Biochemist: What is the target, and where does the antibody sit on it?

Structural biologist: It is a polysaccharide deacetylase family protein from Myxococcota. The site is a patch of helices and neighbouring loops, rich in charged side chains.

Biochemist: The target sequence is: MLQTLRQVASRVLPPSLVVRRGPVGAKRVALTFDDGPLPLTDAYLRCLDDLGVAATFFLMGDLVEVDPGIVREYVRRGHQVAPHGYHHTMFSSMSSRELAGELRRCGEIFGTQAQARPWVRPPHGALNTRSLAVALASGWSIAMWSFDSYDYKLNSADDLVERCSPTAITDGEIVLMHEGQQWTLDALPRIVEGLRGAGLECVTMADLLAR

The starting antibody Fv is: VH: EVKLEESGGGLVQPGGSMKLSCAASGFTFSRHVMDWVRQSPEKGLEWVAEILPRSANYAIHYAESVKGRFTVSRDDSKSSVYLQMNSLRAEDTGIYYCSGYKYAYWGQGTLVTVSA VL: QVVLTQSPGIMSASPGEKVTITCSASSSVSYIYWFQQKPGTSPKLWIYSTSYLASGVPARFRGSGSGTSYSLTISRMEAEDAATYYCQQHSALPLTFGGGTKLEIK

Computed backbone of the complex, before any changes:
């Protein structure tokens, strides 16, 4: 029901407002990571450095506000950063006033006030018609995904590598992953190697969506 | 092999203008923050400006001492970053470095001397 | 702005001596970077993100600290370690460097 509405909205709204995937043809994918910064963040960043990969991180606003210097560690390594809400609270569970207030806080914390329409990824992907309208009216665009790795549910690096194979992840995908799982961290080198072997380049969402 | 090469330094009179260039190779320039840092015997290392990549909307920040007088820019298609320096003062004298890829790479520096 | 105060400003150490250089911040920062510079050369990244050694840096170097108090330690001084060391923060704008510590060999 929530997921069906979200999927329908992404089909009828322009990609500049709600995005699930990038264009086909460029042989690019975007690896995205929700829920950081977390204790394993430094290890994830080192792993991506060693792989030579740029990714996109959706960070919780309340965690960033306590340690805003952490955002610069992501950005200066070539990654893209965007909010994953202020608290990890479903947008659909907040009043319109509460949601607009949290999004304003995110704009200040992430320094996005000069952007025309910055990206936000809703916690749990949870939207309804009202919360979608509030987010769009507040000047935000919604960043979803086209491939769910299920890394939160899987507890095996081998299973995650199999799930994220280049036969399953195809050109233009926005891949949902999470910071904070050791098995995700352990799987990343093999996932990236597989995607590269199939001719896919891992890029930020900004690069994926650019012409 | 990563290379950063600054150019454009020299002698200039107070109130004058100068443009520095930094050409980069050996890494994906368009994905990285680029900085200008200067060095003098009196002040040591001093950050001058940063320019962020496309993923951060090309945001620009300046040291207070140069704000309004210096303009940083980048051209991703040429893998180059620039520093336009106007209204130069004696205290702007120093070696100017460009730096990138989380400060892992520095150019050799270019000397700017502001003197009558 | 965050002021970084390095101590000492200049010091000498004999080969084999333990060396500790400190970097004190006027307000809390998330990370400290360290740079080594020898006369006539550009600064080189030495320690990044407080405690990680840059490529090619000898294992006798160690970075540590948090909040407002950070240090660079050499477990056993060698002649090639004589240089000026700078700390840097970029957690808050403007980005700032410490004043440097000149380390000389005795």
């Amino acid at each position: 029901m929530l997921q069906t509405l979200r999927q329908v909205a992404s089909r009828v709204l322009p990609p500049s407002l709600v995005v699930r995937r990038g264009p086909v043809g460029a042989k690019r994918v975007a690896l995205t990571f929700d829920d950081g910064p977390l204790p394993l963040t430094d290890a994830y960043l080192r792993c991506l450095d060693d792989l030579g990969v740029a990714a996109t991180f959706f960070l919780m606003g309340d965690l960033v506000e306590v340690d805003p210097g952490i955002v610069r560690e992501y950005v200066r390594r070539g990654h893209q950063v965007a909010p994953h809400g202020y608290h990890h609270t479903m947008f659909s569970s907040m009043s319109s006033r509460e949601l607009a207030g949290e999004l304003r806080r995110c704009g200040e914390i992430f320094g996005t006030q000069a952007q025309a329409r910055p990206w936000v990824r809703p916690p749990h992907g949870a939207l309804n018609t009202r919360s979608l309208a509030v987010a769009l009216a507040s000047g935000w665009s919604i960043a979803m995904w086209s491939f769910d790795s299920y890394d939160y549910k899987l507890n095996s690096a081998d299973d995650l590598v199999e799930r994220c194979s280049p036969t399953a992840i195809t050109d233009g995908e926005i891949v949902l992953m999470h910071e904070g799982q050791q098995w995700t961290l352990d799987a990343l080198p093999r996932i990236v190697e597989g995607l590269r072997g199939a001719g896919l380049e891992c890029v930020t969402m900004a690069d994926l969506l650019a012409r | 092999e990563v290379k950063l090469e600054e150019s454009g330094g020299g002698l200039v009179q107070p109130g004058g203008s100068m443009k520095l260039s930094c050409a980069a190779s050996g890494f994906t320039f368009s994905r990285h923050v680029m900085d200008w840092v200067r060095q003098s015997p009196e002040k040591g290392l001093e950050w001058v400006a940063e320019i962020l990549p496309r993923s951060a909307n090309y945001a620009i920040h300046y040291a207070e001492s140069v704000k309004g007088r210096f303009t940083v820019s980048r051209d991703d298609s040429k893998s180059s970053v620039y520093l336009q320096m106007n209204s130069l003062r004696a205290e702007d004298t120093g070696i100017y470095y460009c730096s990138g890829y989380k400060y892992a790479y520095w150019g050799q520096g270019t000397l700017v001397t502001v003197s009558a | 702005q965050v002021v970084l105060t390095q101590s000492p400003g200049i010091m000498s150490a004999s080969p084999g001596e333990k060396v500790t250089i400190t970097c004190s911040a006027s307000s809390s920062v998330s990370y400290i970077y360290w740079f080594q510079q020898k006369p006539g050369t550009s600064p080189k990244l030495w320690i990044y993100s407080t405690s990680y050694l840059a490529s090619g840096v000898p294992a006798r170097f160690r970075g540590s600290g948090s909040g407002t108090s950070y240090s660079l330690t050499i477990s056993r001084m060698e002649a090639e370690d004589a240089a000026t060391y700078y700390c840097q923060q970029h957690s808050a704008l403007p980005l700032t460097f410490g004043g440097g510590t000149k380390l000389e060999i005795k």

How should I read the results?

Structural biologist: Every structure and binding outcome here is predicted, and none is measured. Antibody residues carry VH or VL and are numbered sequentially along each chain; residues without a chain label are the target's. Each mutant is compared with the parent sequence, meaning the best design so far.

Biochemist: What does VL S51K do?

Structural biologist: It is predicted to boost binding, and it enters the parent sequence. Neither serine nor lysine at this CDR-L2 position keeps a steady contact with the target, so the contacts don't explain the gain.

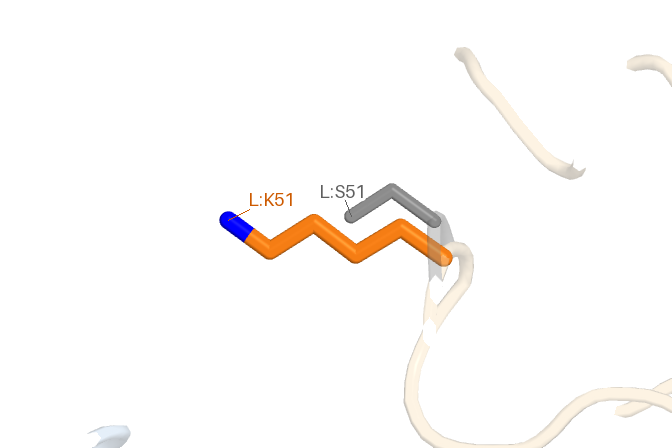
VL S51K, with no target residue near enough to draw; close-ups show the old side chain in gray, the new one in orange and target residues in blue. Dashes in these pictures mark polar contacts in a single prediction; the text follows the consensus of the predictions, so the two can differ.

Biochemist: How about VH Y101V, in CDR-H3?

Structural biologist: That is predicted to be strongly deleterious, so tyrosine stays. Neither residue has a lasting target contact. Elsewhere, though, VL Y33 stops packing against E73, and VH K102 comes near the like charge of R77. The aromatic ring may support the arrangement of its neighbours in a way the smaller valine cannot.

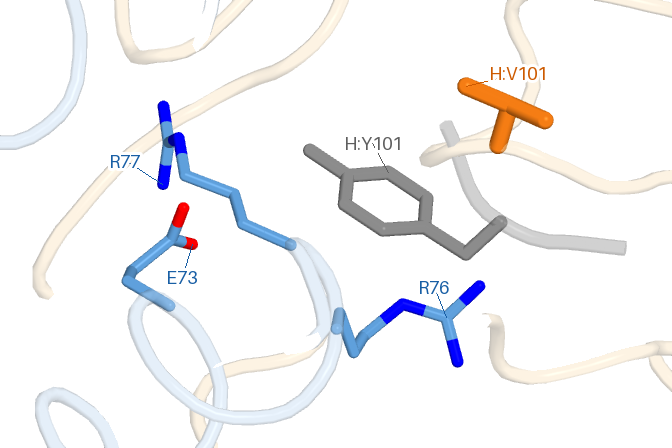
VH Y101V, with target residues E73, R76 and R77.

Biochemist: And lysine at the same position, VH Y101K?

Structural biologist: It is predicted to diminish binding sharply and is dropped. The complex cannot be modelled with confidence, so I can't describe the lysine's contacts. Both replacements fit an indirect, structural role for the tyrosine.

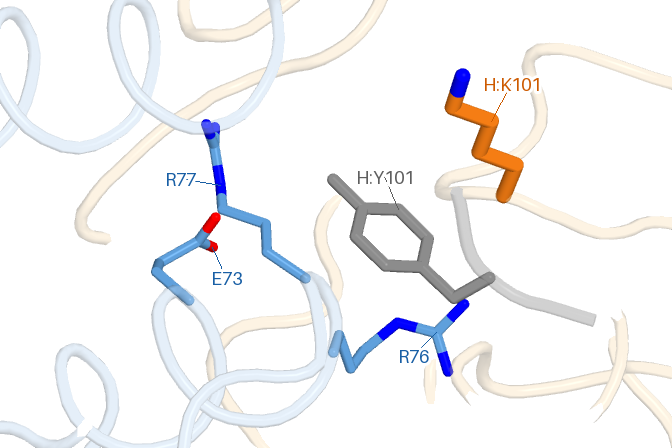
VH Y101K, with target residues E73, R76 and R77.

Biochemist: What happens with VL S49Y, in CDR-L2?

Structural biologist: This mutant is predicted to be highly deleterious, and serine is kept. The serine hydrogen-bonds to E73 and R77, while the mutant has no reliable placement on the target. Tyrosine also has a hydroxyl, but its bulky ring probably carries that group too far out for the same bonds.

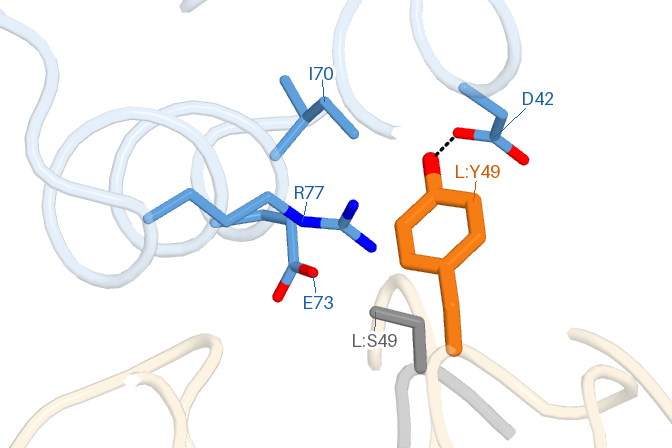
VL S49Y, with target residues D42, I70, E73 and R77.

Biochemist: How does VL L93V fare in CDR-L3?

Structural biologist: It is predicted to be beneficial and joins VL S51K in the parent sequence. Leucine rests against R72, whereas valine only grazes it, and VL Y31 gains packing against D42. The shorter side chain may let the light chain settle more comfortably, despite making less contact itself.

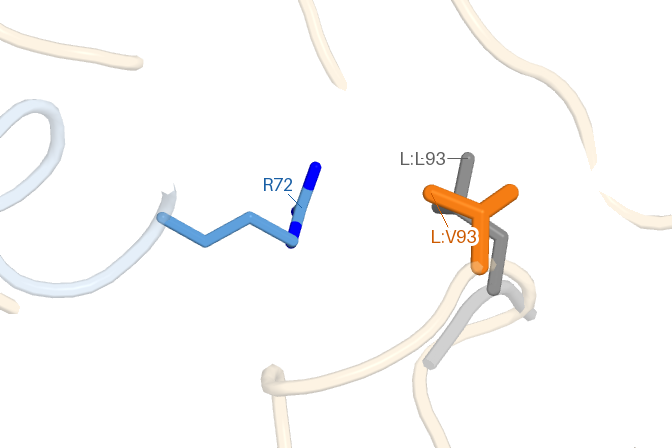
VL L93V, with target residue R72.

Biochemist: What about VL Y31D, in CDR-L1?

Structural biologist: It is predicted to diminish binding greatly, so it is set aside. The tyrosine hydrogen-bonds to D42 and lies against D42, I70 and E73. No trustworthy pose emerges with aspartate. It probably sacrifices that broad packing surface while bringing a negative charge toward the acidic D42 and E73.

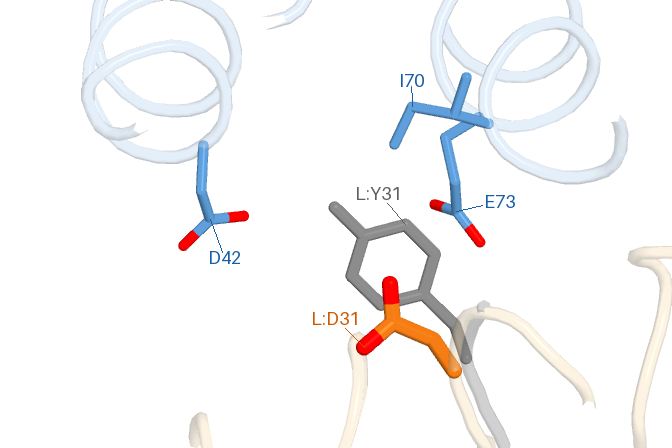
VL Y31D, with target residues D42, I70 and E73.

Biochemist: And VL H90E, in CDR-L3?

Structural biologist: The mutation is predicted to be severely deleterious, and histidine remains. In the parent sequence it makes a backbone hydrogen bond with R72, hydrogen-bonds to E73 and packs against R76. The mutant's binding geometry is uncertain. Glutamate might seem suited to those arginines, but repulsion from E73 could outweigh any attraction.

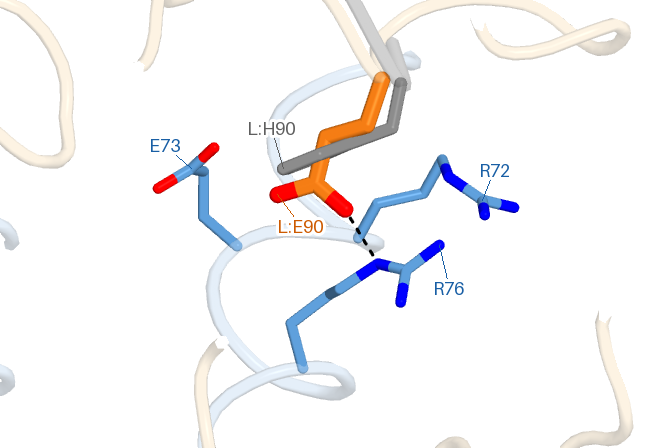
VL H90E, with target residues R72, E73 and R76.

Biochemist: What comes of VH A56L, in CDR-H2?

Structural biologist: It is predicted to be neutral and isn't carried forward. Leucine packs against V75, which alanine only brushes. VH R31 gains contact with G78, and VH Y101 now hydrogen-bonds to D49 and leans on R77. However, VH L52 loses its packing against V75, VH R31 its salt bridge to E201, and VL Y31 its hydrogen bond to D42. The gains and losses appear to cancel.

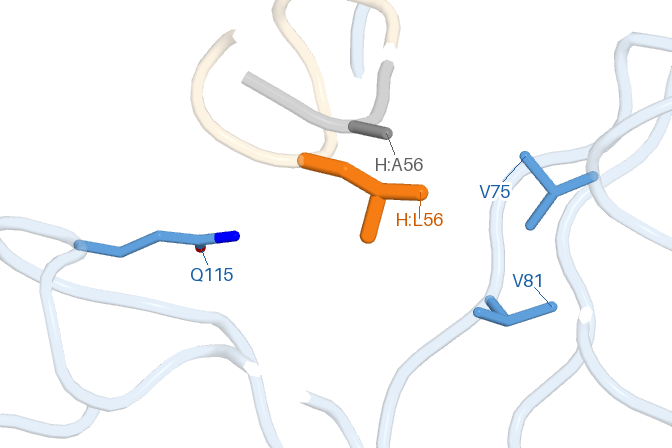
VH A56L, with target residues V75, V81 and Q115.

Biochemist: How does VL S30K compare, in CDR-L1?

Structural biologist: It is predicted to diminish binding steeply, leaving the parent sequence unchanged. Serine hydrogen-bonds to D67. Lysine could in principle pair with that aspartate, but the mutant yields no dependable model of the complex. The spacing may suit only a short side chain.

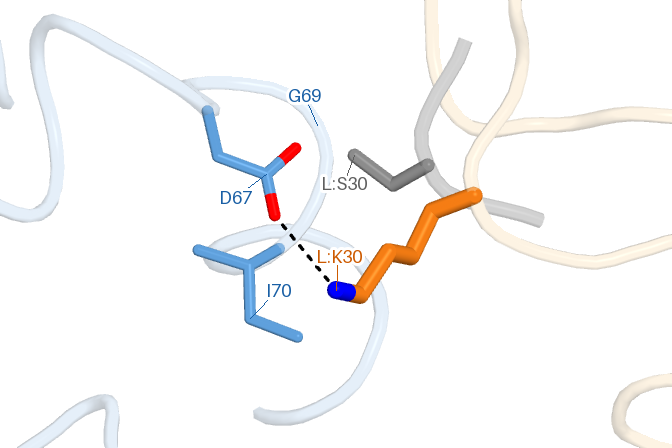
VL S30K, with target residues D67, G69 and I70.

Biochemist: What does VL S49Y do now that the parent sequence includes VL L93V?

Structural biologist: Again it is predicted to be strongly deleterious and is discarded. Serine still bonds to E73 and R77, and the tyrosine mutant again can't be placed with confidence. The change in CDR-L3 apparently does nothing to accommodate a ring here.

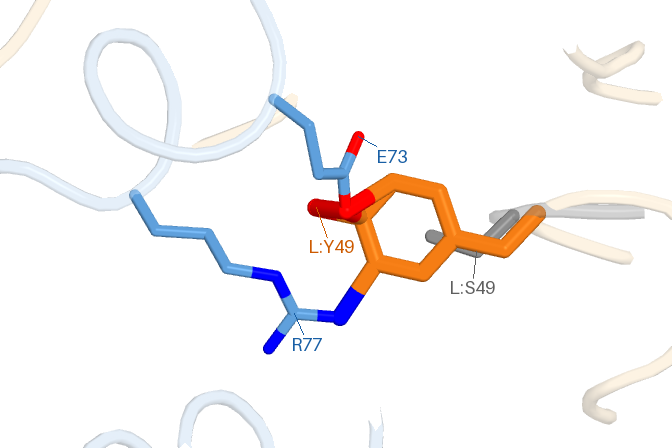
VL S49Y, with target residues E73 and R77.

Biochemist: What about VH R31L, in CDR-H1?

Structural biologist: Leucine is predicted to diminish binding by a wide margin, so it isn't kept. Arginine forms salt bridges with E201 and D207 and packs against V203; leucine lies against A54 instead. Across the interface, E73 loses its packing with VL Y33 and its hydrogen bond with VL S49, which suggests the disturbance spreads beyond this loop.

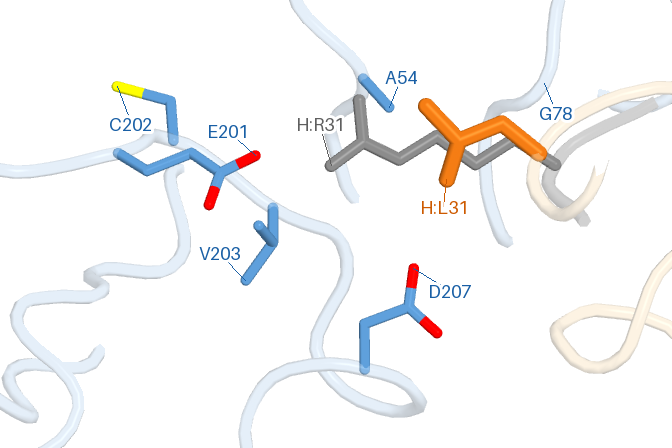
VH R31L, with target residues including A54, E201, V203 and D207.

Biochemist: And asparagine there, VH R31N?

Structural biologist: This one is predicted to boost binding and becomes part of the parent sequence. Asparagine also gives up the salt bridges, and it packs against G78, with no losses elsewhere. So the missing charge alone can't explain the leucine result. A compact polar residue may fit beside this target loop without disturbing the contacts at E73.

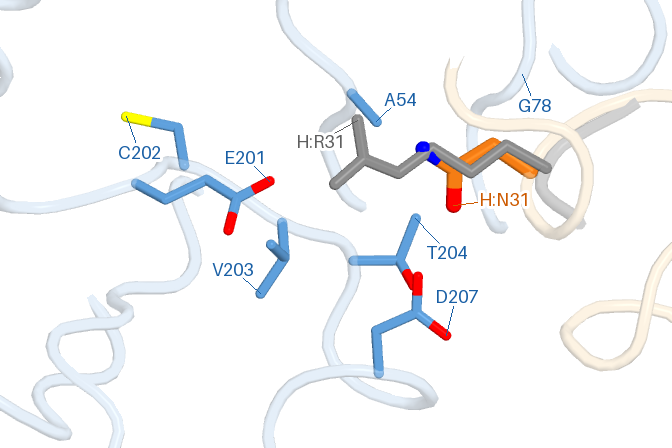
VH R31N, with target residues including G78, E201, V203 and D207.

Biochemist: What is the effect of VH H32Y, next door?

Structural biologist: It is predicted to be beneficial, and it is adopted. Histidine scarcely reaches R77 and G78, whereas tyrosine packs against both. VH K102 loses a hydrogen bond between its backbone and that of R76, but the larger ring's fuller contact seems to more than compensate.

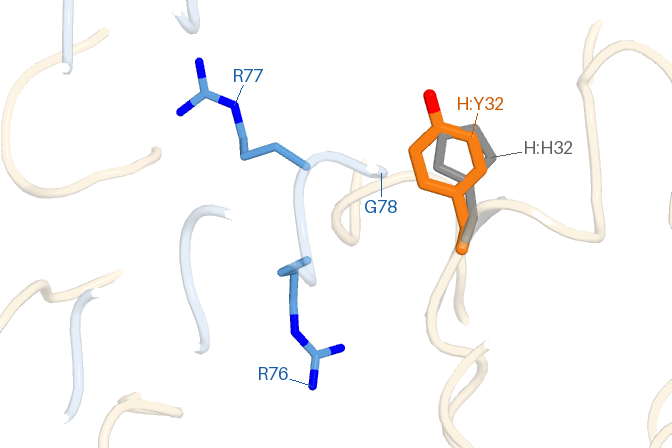
VH H32Y, with target residues R76, R77 and G78.

Biochemist: How about VL Y52L, in CDR-L2?

Structural biologist: It is predicted to diminish binding, so tyrosine is retained. The ring lies against R46, while leucine only skims R46 and R77. A flat aromatic face probably offers arginine a better surface than a shorter, branched side chain does.

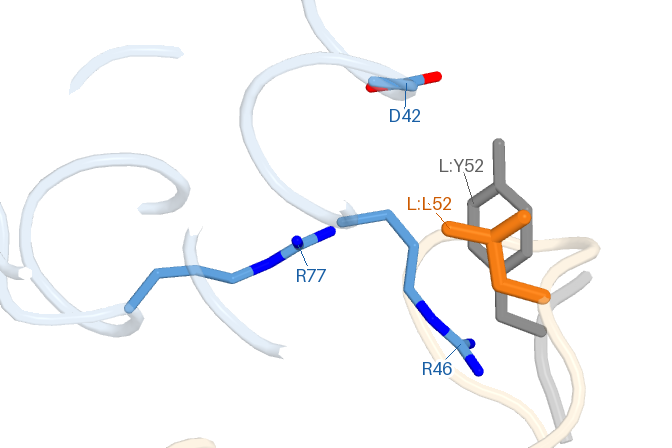
VL Y52L, with target residues D42, R46 and R77.

Biochemist: What does VL H90S do?

Structural biologist: It is predicted to be neutral, and the parent sequence keeps histidine. Serine preserves the backbone hydrogen bond with R72. It loses the bond to E73 and the packing against R76, but gains hydrogen bonding to R76, including through the backbone. Set beside glutamate, this suggests the position tolerates losing its ring better than acquiring a negative charge.

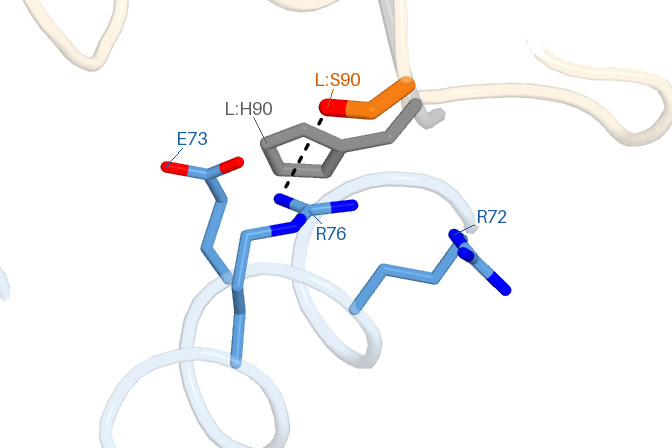
VL H90S, with target residues R72, E73 and R76.

Biochemist: Which design comes out best overall?

Structural biologist: VH R31N + VH H32Y + VL S51K + VL L93V. Together these mutations are predicted to boost binding greatly over the starting design, and the interface is modelled with confidence.

Its sequence is: VH: EVKLEESGGGLVQPGGSMKLSCAASGFTFSNYVMDWVRQSPEKGLEWVAEILPRSANYAIHYAESVKGRFTVSRDDSKSSVYLQMNSLRAEDTGIYYCSGYKYAYWGQGTLVTVSA VL: QVVLTQSPGIMSASPGEKVTITCSASSSVSYIYWFQQKPGTSPKLWIYSTKYLASGVPARFRGSGSGTSYSLTISRMEAEDAATYYCQQHSAVPLTFGGGTKLEIK

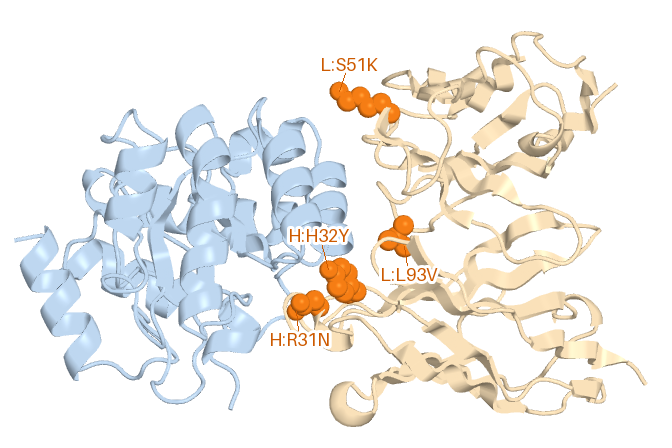
The whole final complex, with the target in pale blue, the binder in pale orange and side chains that differ from the start as orange spheres.

Biochemist: So what does this target want from a binder?

Structural biologist: The predictions favor small polar and aromatic side chains around the helical stretch from R72 to R77. Serine suits VL S49, which bonds to E73 and R77, and VL S30, which reaches D67. Tyrosine suits VL Y31 against D42 and E73, VL Y52 against R46, and VH Y32 against R77 and G78. VL position 90 accepts histidine or serine as a hydrogen-bonding partner. Compact residues are preferred at VH N31 and VL V93, and lysine at VL position 51, though for no evident reason.

The modelled interface also rests on salt bridges from VH D35 to R76, VH E50 to R72 and R76, VH R54 to D207 and VH K102 to D49. VH V33 and VH L52 cover V75, while VL Y33 and VH Y103 hold E73 and R76, respectively. None of these positions is varied, so their importance is inferred from contacts alone.

The predictions disfavor acidic residues facing E73, long or bulky replacements for the hydrogen-bonding serines, and leucine at VH position 31 or VL position 52. They also favor keeping VH Y101 over valine or lysine, even though it has no steady target contact in the best design.